Scientist: The surface our minibinder covers is a patch of strands and flanking loops on the F17 fimbrial protein from Burkholderiaceae.

The target is: MKFAFAPVALAAGIVFASQAAHAVDGTITFNGNITPTSCEINGNGTGSKSFTVTLPTVSAKTLDAAGARAGRTPFTIALNCDADTGAVHTYFEPGPTTDASTGNLVINSGTGTATNVQIGLLNADFSQIKAGFADSAQNSLAVPLASGAATLSYFAEYVATGQATSGAANSSVMYTIAYP

The starting binder is: MKKKFIKEISLKELQELMEKADEQVGYDKPKKVKNGVVFNFVDADGNFYLMFQDLNGKFYFLAEAKLEELPKENLEKVFEKLVKEFEKEIEKL

This is the structural model for those sequences.
Amino acid sequence: MKFAFAPVALAAGIVFASQAAHAVDGTITFNGNITPTSCEINGNGTGSKSFTVTLPTVSAKTLDAAGARAGRTPFTIALNCDADTGAVHTYFEPGPTTDASTGNLVINSGTGTATNVQIGLLNADFSQIKAGFADSAQNSLAVPLASGAATLSYFAEYVATGQATSGAANSSVMYTIAYP
Amino acid sequence: MKKKFIKEISLKELQELMEKADEQVGYDKPKKVKNGVVFNFVDADGNFYLMFQDLNGKFYFLAEAKLEELPKENLEKVFEKLVKEFEKEIEKL
């Protein structure tokens, strides 16, 4: 007896139905920008866009209560851009080391690490930068380009979240230069 | 008060100075001026430093004094007076 299996191949009959114009259900807005700007980046005087900021060794006694600050250290990001005008700022990217409640950097975990301490980032005017927050909420201050050049000036510091303990206090953050 | 010499300093020189800062004393609010930001700090040896950062990210040393030699007002008021004292010279930078 012959095997009769007839898998009817689904003939996708495309039926074009004419429809009268209707009111739409809603609007999706797309906002975007394409900039011709590119910048050479010199981080902290190193000639590299990836760089290290070394904070001083401080006593845990200096960081003995929430809100105490110590080790304030200047650093810079110097730019040479192919645009003569505009303003630039640093966008400090959210990641595993950004604290969404404080806007500070979280200390890397491990054996012998400090506790009850974070790393705060400041503008040149000592106002806090809320790293990892939305770009509009970070308070990362813009600097105007002058003949394509700008220097973004910052400070890093220890910020106690309680009575700090002694140990290594390292962190990191990814960043992007934002052009309006 | 000793003679004042406005001198440009490097980022590295400023980092070295601020490494010795006593953060419990020297974290006064900076003063924005027309062409930059004036700030101060005190080191662990009781040295008061007055600094200026221009809009181009250059750093200038403005003044140094022993904290004990400053007027006996609070440090914030002393700082505000010093900013006004240097204001004309800063505007030329």

How do they meet?

Colleague: All structures and outcomes here come from computation, not measurement. The binder's first helix gathers L11, L14, Q15 and M18 around target P74. From its strands, P30 and F39 touch target F126, and K32 forms a salt bridge with target D125.

Scientist: With the start as the current lead, what do M18F and E23F do?

Colleague: Predicted affinity falls sharply. M18 fits against target R72, P74 and F155, while loop residue E23 hydrogen-bonds to the target's G71 backbone. The mutant cannot be placed reliably, but a rigid ring may fit poorly where methionine bends.

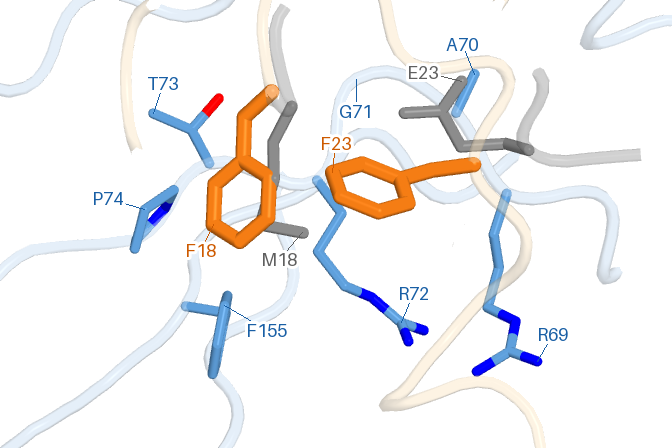
M18F and E23F overlaid on the earlier pose near target G71, R72 and P74, with old side chains gray, new ones orange and target residues blue. The close-ups each come from a single predicted structure, whose polar contacts are dashed; the text counts only contacts that most of the models share.

Scientist: What about Q15I, Q24H and Y27T?

Colleague: That mutant is far inferior by the score, with no dependable pose. Isoleucine cannot reproduce Q15's hydrogen bonds to target N44 and the P74 backbone. Shrinking Y27, which rests on target R72, may also cost something.

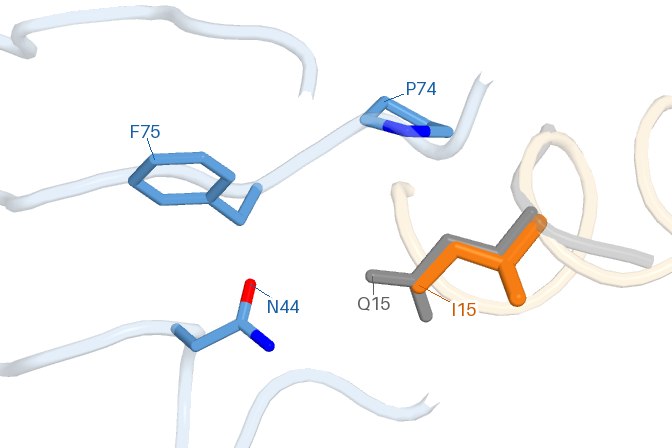
Q15I beside target N44 and P74.

Scientist: And E23F, V25G and L67I, all in loops?

Colleague: Predicted affinity is essentially unchanged, so the current lead stays. F23 leans on target R72 in place of E23's contacts with target R69, A70 and G71, possibly an even trade. The other two positions make no lasting contact.

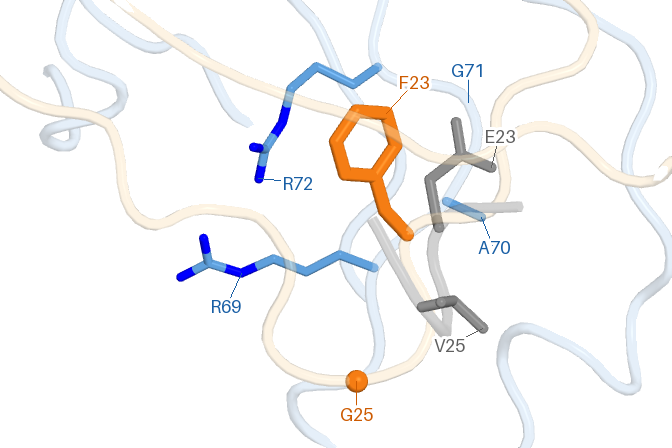
E23F and V25G near target R69 through R72.

Scientist: How do E23Y, Y27E and K77E fare?

Colleague: They underperform in silico, and the placement is uncertain. Replacing E23's hydrogen-bonding group or Y27's ring could be responsible; K77, in the second helix, has no steady target partner.

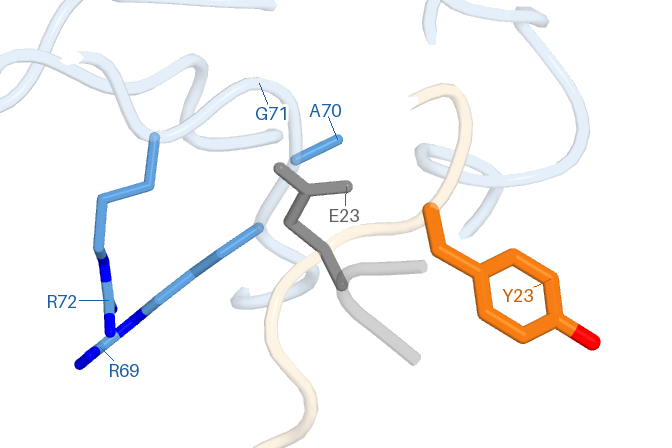
E23Y beside target R69 through R72.

Scientist: Suppose we take M18Q, Q53H and N56S?

Colleague: Predicted affinity falls steeply, without a trustworthy pose. Glutamine brings polarity to M18's largely nonpolar seat. Strand residue Q53 hydrogen-bonds to target S153 and N56's backbone to target T151, so the cause could be shared.

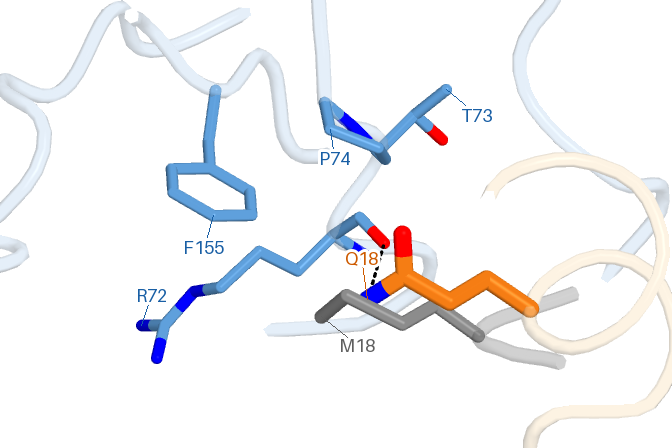
M18Q among target R72, P74 and F155.

Scientist: What if M18F comes with L55F?

Colleague: The pair underperforms badly in silico, its contacts unresolved. Loop residue L55 only grazes target V143, so crowding at binder position 18 seems the likelier explanation.

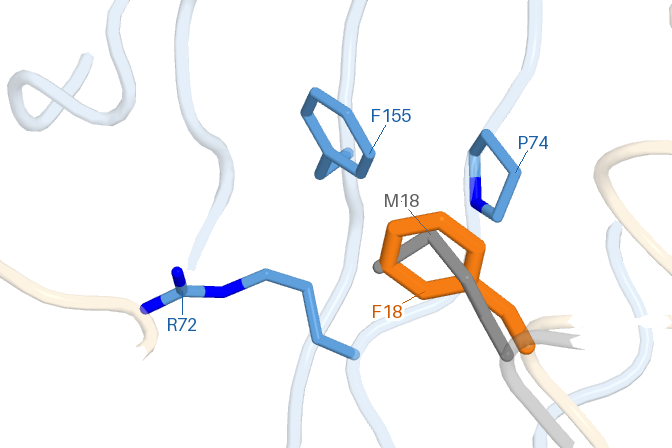
M18F facing target R72, P74 and F155.

Scientist: And Q15L with E23F?

Colleague: By the score it is much inferior, and no clear pose emerges. Since E23F is tolerated in another combination, I suspect the loss of Q15's hydrogen-bonding amide.

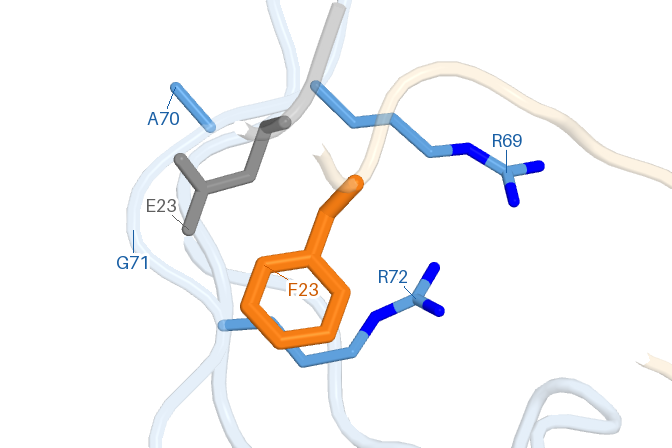
E23F alongside target R69 through R72.

Scientist: What happens with L14F, Q15M and Y27F?

Colleague: There is a large fall in predicted affinity. The geometry is unsettled, but the amide at 15 is gone again, and a ring at 14 may crowd target P74.

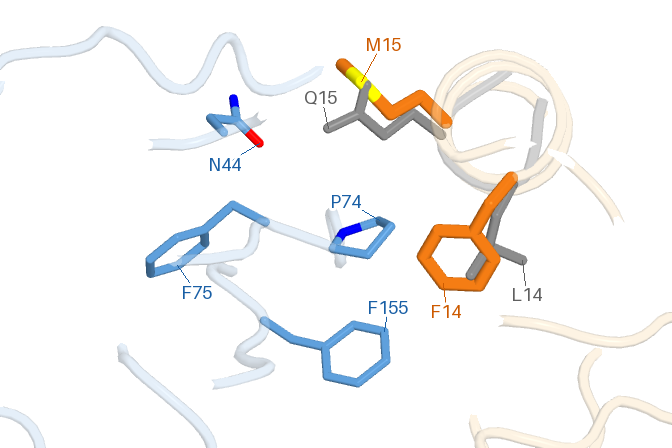
Q15M and L14F overlaid on the earlier pose near target N44 and P74.

Scientist: How about Q53I and N56K?

Colleague: Predicted affinity rises greatly, making this the current lead. I53 exchanges the hydrogen bond to target S153 for packing against target A124 and F155, and binder F39 now reaches F155 too. K56 merely brushes target T151. The nonpolar cluster plausibly explains the gain, though neither mutation appears alone.

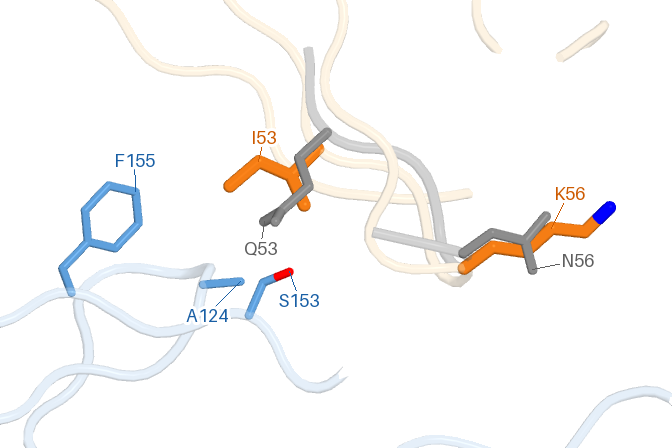
Q53I and N56K with target A124, S153 and F155.

Scientist: On that background, what do K32E, D43N and F59Y give?

Colleague: A far inferior mutant by the score, with no reliable placement. E32 would put a negative charge by target D125, where lysine makes a salt bridge. F59, a strand residue against target T76 and S153, also gains a hydroxyl; D43 has no stable contact.

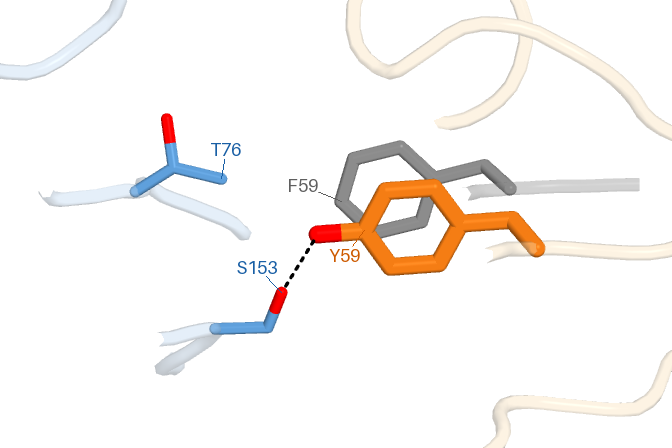
F59Y beside target T76 and S153.

Scientist: And L14I, E19D and F59D?

Colleague: They underperform heavily in silico, leaving the pose in doubt. Aspartate replaces F59's broad packing surface with a small charged group, and isoleucine may fit target P74 differently. E19 hardly reaches target P56.

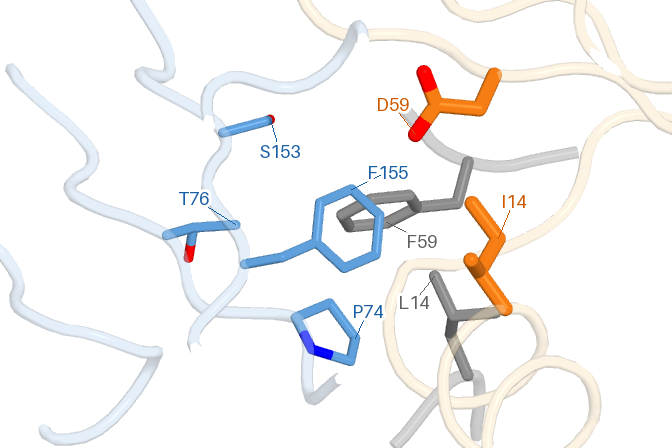
F59D and L14I near target P74, T76 and S153.

Scientist: What about two tryptophans, L14W and M18W?

Colleague: Predicted affinity falls a long way. Both original side chains meet target P74, where there may be no room for two bulky rings, though no dependable structure confirms that.

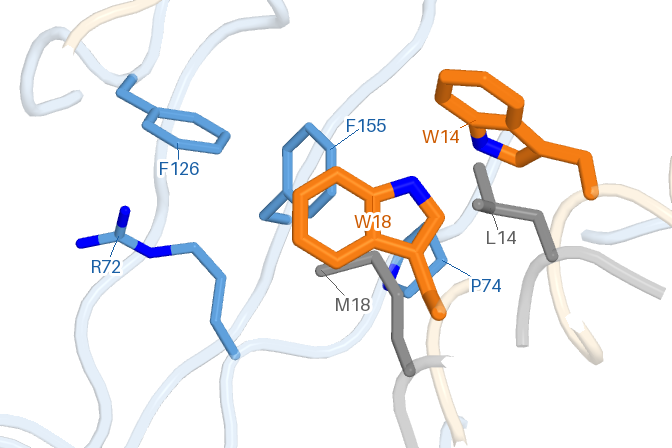
M18W and L14W around target R72, P74 and F155.

Scientist: How does M18R with I53Y compare?

Colleague: It is greatly inferior by the score, its arrangement uncertain. M18 and I53 both touch target F155. Arginine might be repelled by target R72, and tyrosine might overfill isoleucine's place.

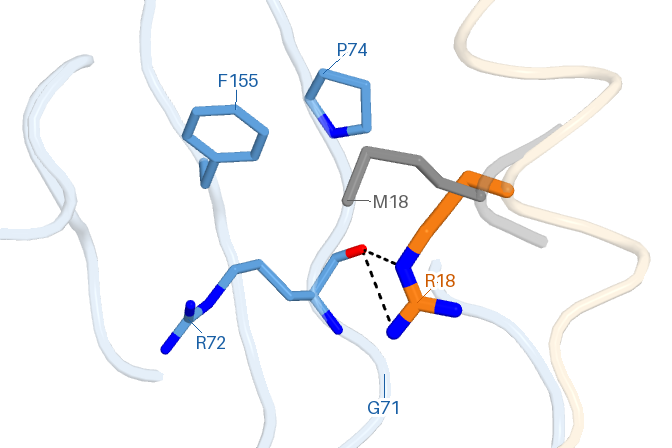
M18R near target R72, P74 and F155.

Scientist: And M18V, Q24M and Y27H?

Colleague: This mutant underperforms by a wide margin in silico and lacks a convincing pose. Valine may be too short to span M18's contacts, while histidine may lose Y27's hydrogen bond to the target's R72 backbone.

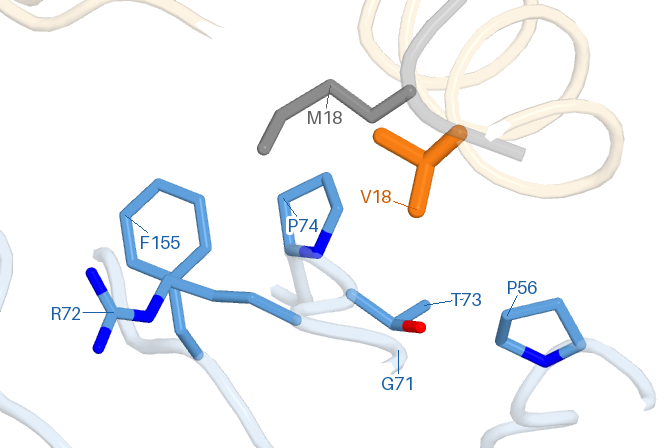
M18V with target R72, P74 and F155.

Scientist: What comes of K4L, D28S and F59Y?

Colleague: Predicted affinity falls. Y59 still meets target T76 and S153, and the two loop positions make little or no contact either way. Binder F39 loses target F155, which may matter, but the contacts don't reveal which mutation is responsible.

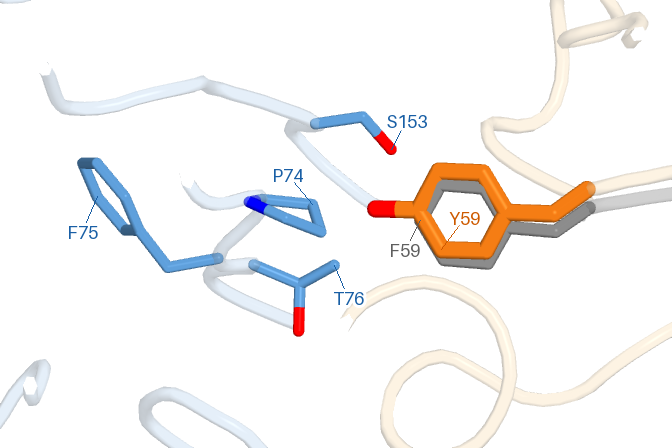
F59Y near target P74, T76 and S153.

Scientist: And Q15L, M18F and K56D together?

Colleague: They are far inferior by the score. The new contacts are unknown, but both helix mutations recur from other losing mutants, which suggests the same trouble around target P74.

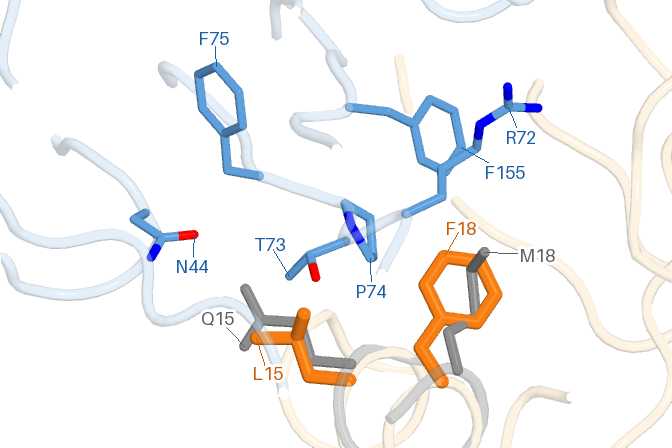
M18F and Q15L overlaid on the earlier pose near target N44, P74 and F155.

Scientist: What do P30V, I53E and L55I do?

Colleague: Predicted affinity falls sharply. V30 keeps proline's contacts with target D125 and F126, and position 55 stays marginal. E53 regains the hydrogen bond to target S153 but gives up A124 and F155, while binder L11 loses target F75. I infer that packing is worth more than that bond at 53.

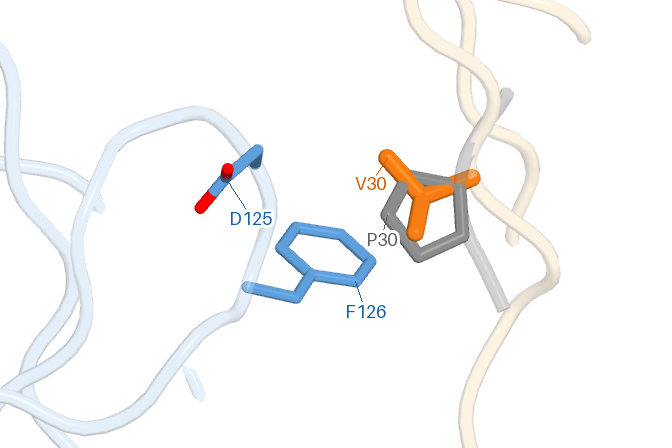
P30V beside target D125 and F126.

Scientist: How about V25T, D28M and F61N?

Colleague: This mutant outperforms the current lead in silico and replaces it. Where V25 has no steady partner, T25 hydrogen-bonds to target E157 and the R69 and A70 backbones. M28 lies against target R72 and F126, whereas D28 only skims F126. Binder E23 gains hydrogen bonds to target S59 and T62, although Y27 stops packing against target R72. Position 61 makes no steady contact, so a better anchored loop is the likely reason.

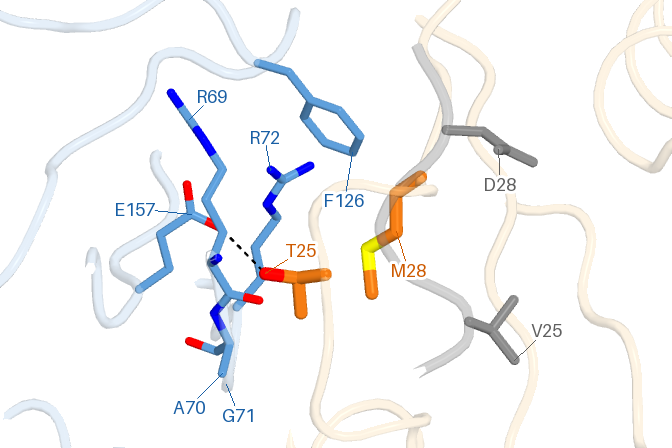
V25T and D28M near target R69, R72, F126 and E157, with the old binder overlaid on the new pose.

Scientist: Which design ranks highest overall?

Colleague: That one, carrying Q53I, N56K, V25T, D28M and F61N. It is far superior to the start by the score, with a confidently predicted interface.

Its sequence is: MKKKFIKEISLKELQELMEKADEQTGYMKPKKVKNGVVFNFVDADGNFYLMFIDLKGKFYNLAEAKLEELPKENLEKVFEKLVKEFEKEIEKL

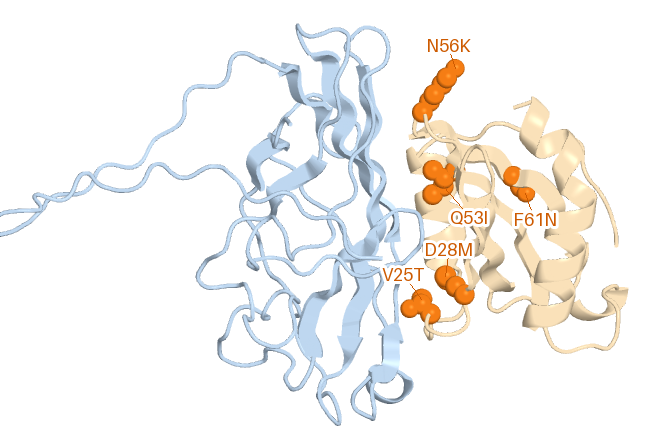
The whole final complex, target pale blue and binder pale orange, with side chains that differ from the start as orange spheres.

Scientist: So what does this target want from a binder?

Colleague: The predictions favor leucines at 11 and 14 and a flexible methionine at 18 around target P74, with glutamine at 15 supplying hydrogen bonds. On the binder's strands, they favor nonpolar I53 and F39 against target F155, F59 against target T76, and positive K32 opposite target D125. In the loop, they favor a small hydrogen-bonding threonine at 25 and a long nonpolar side chain at 28. Because the mutations come in groups, each preference is an inference, but the predictions argue against rings at 14 or 18, losing the amide at 15, and acidic residues at 32, 53 or 59.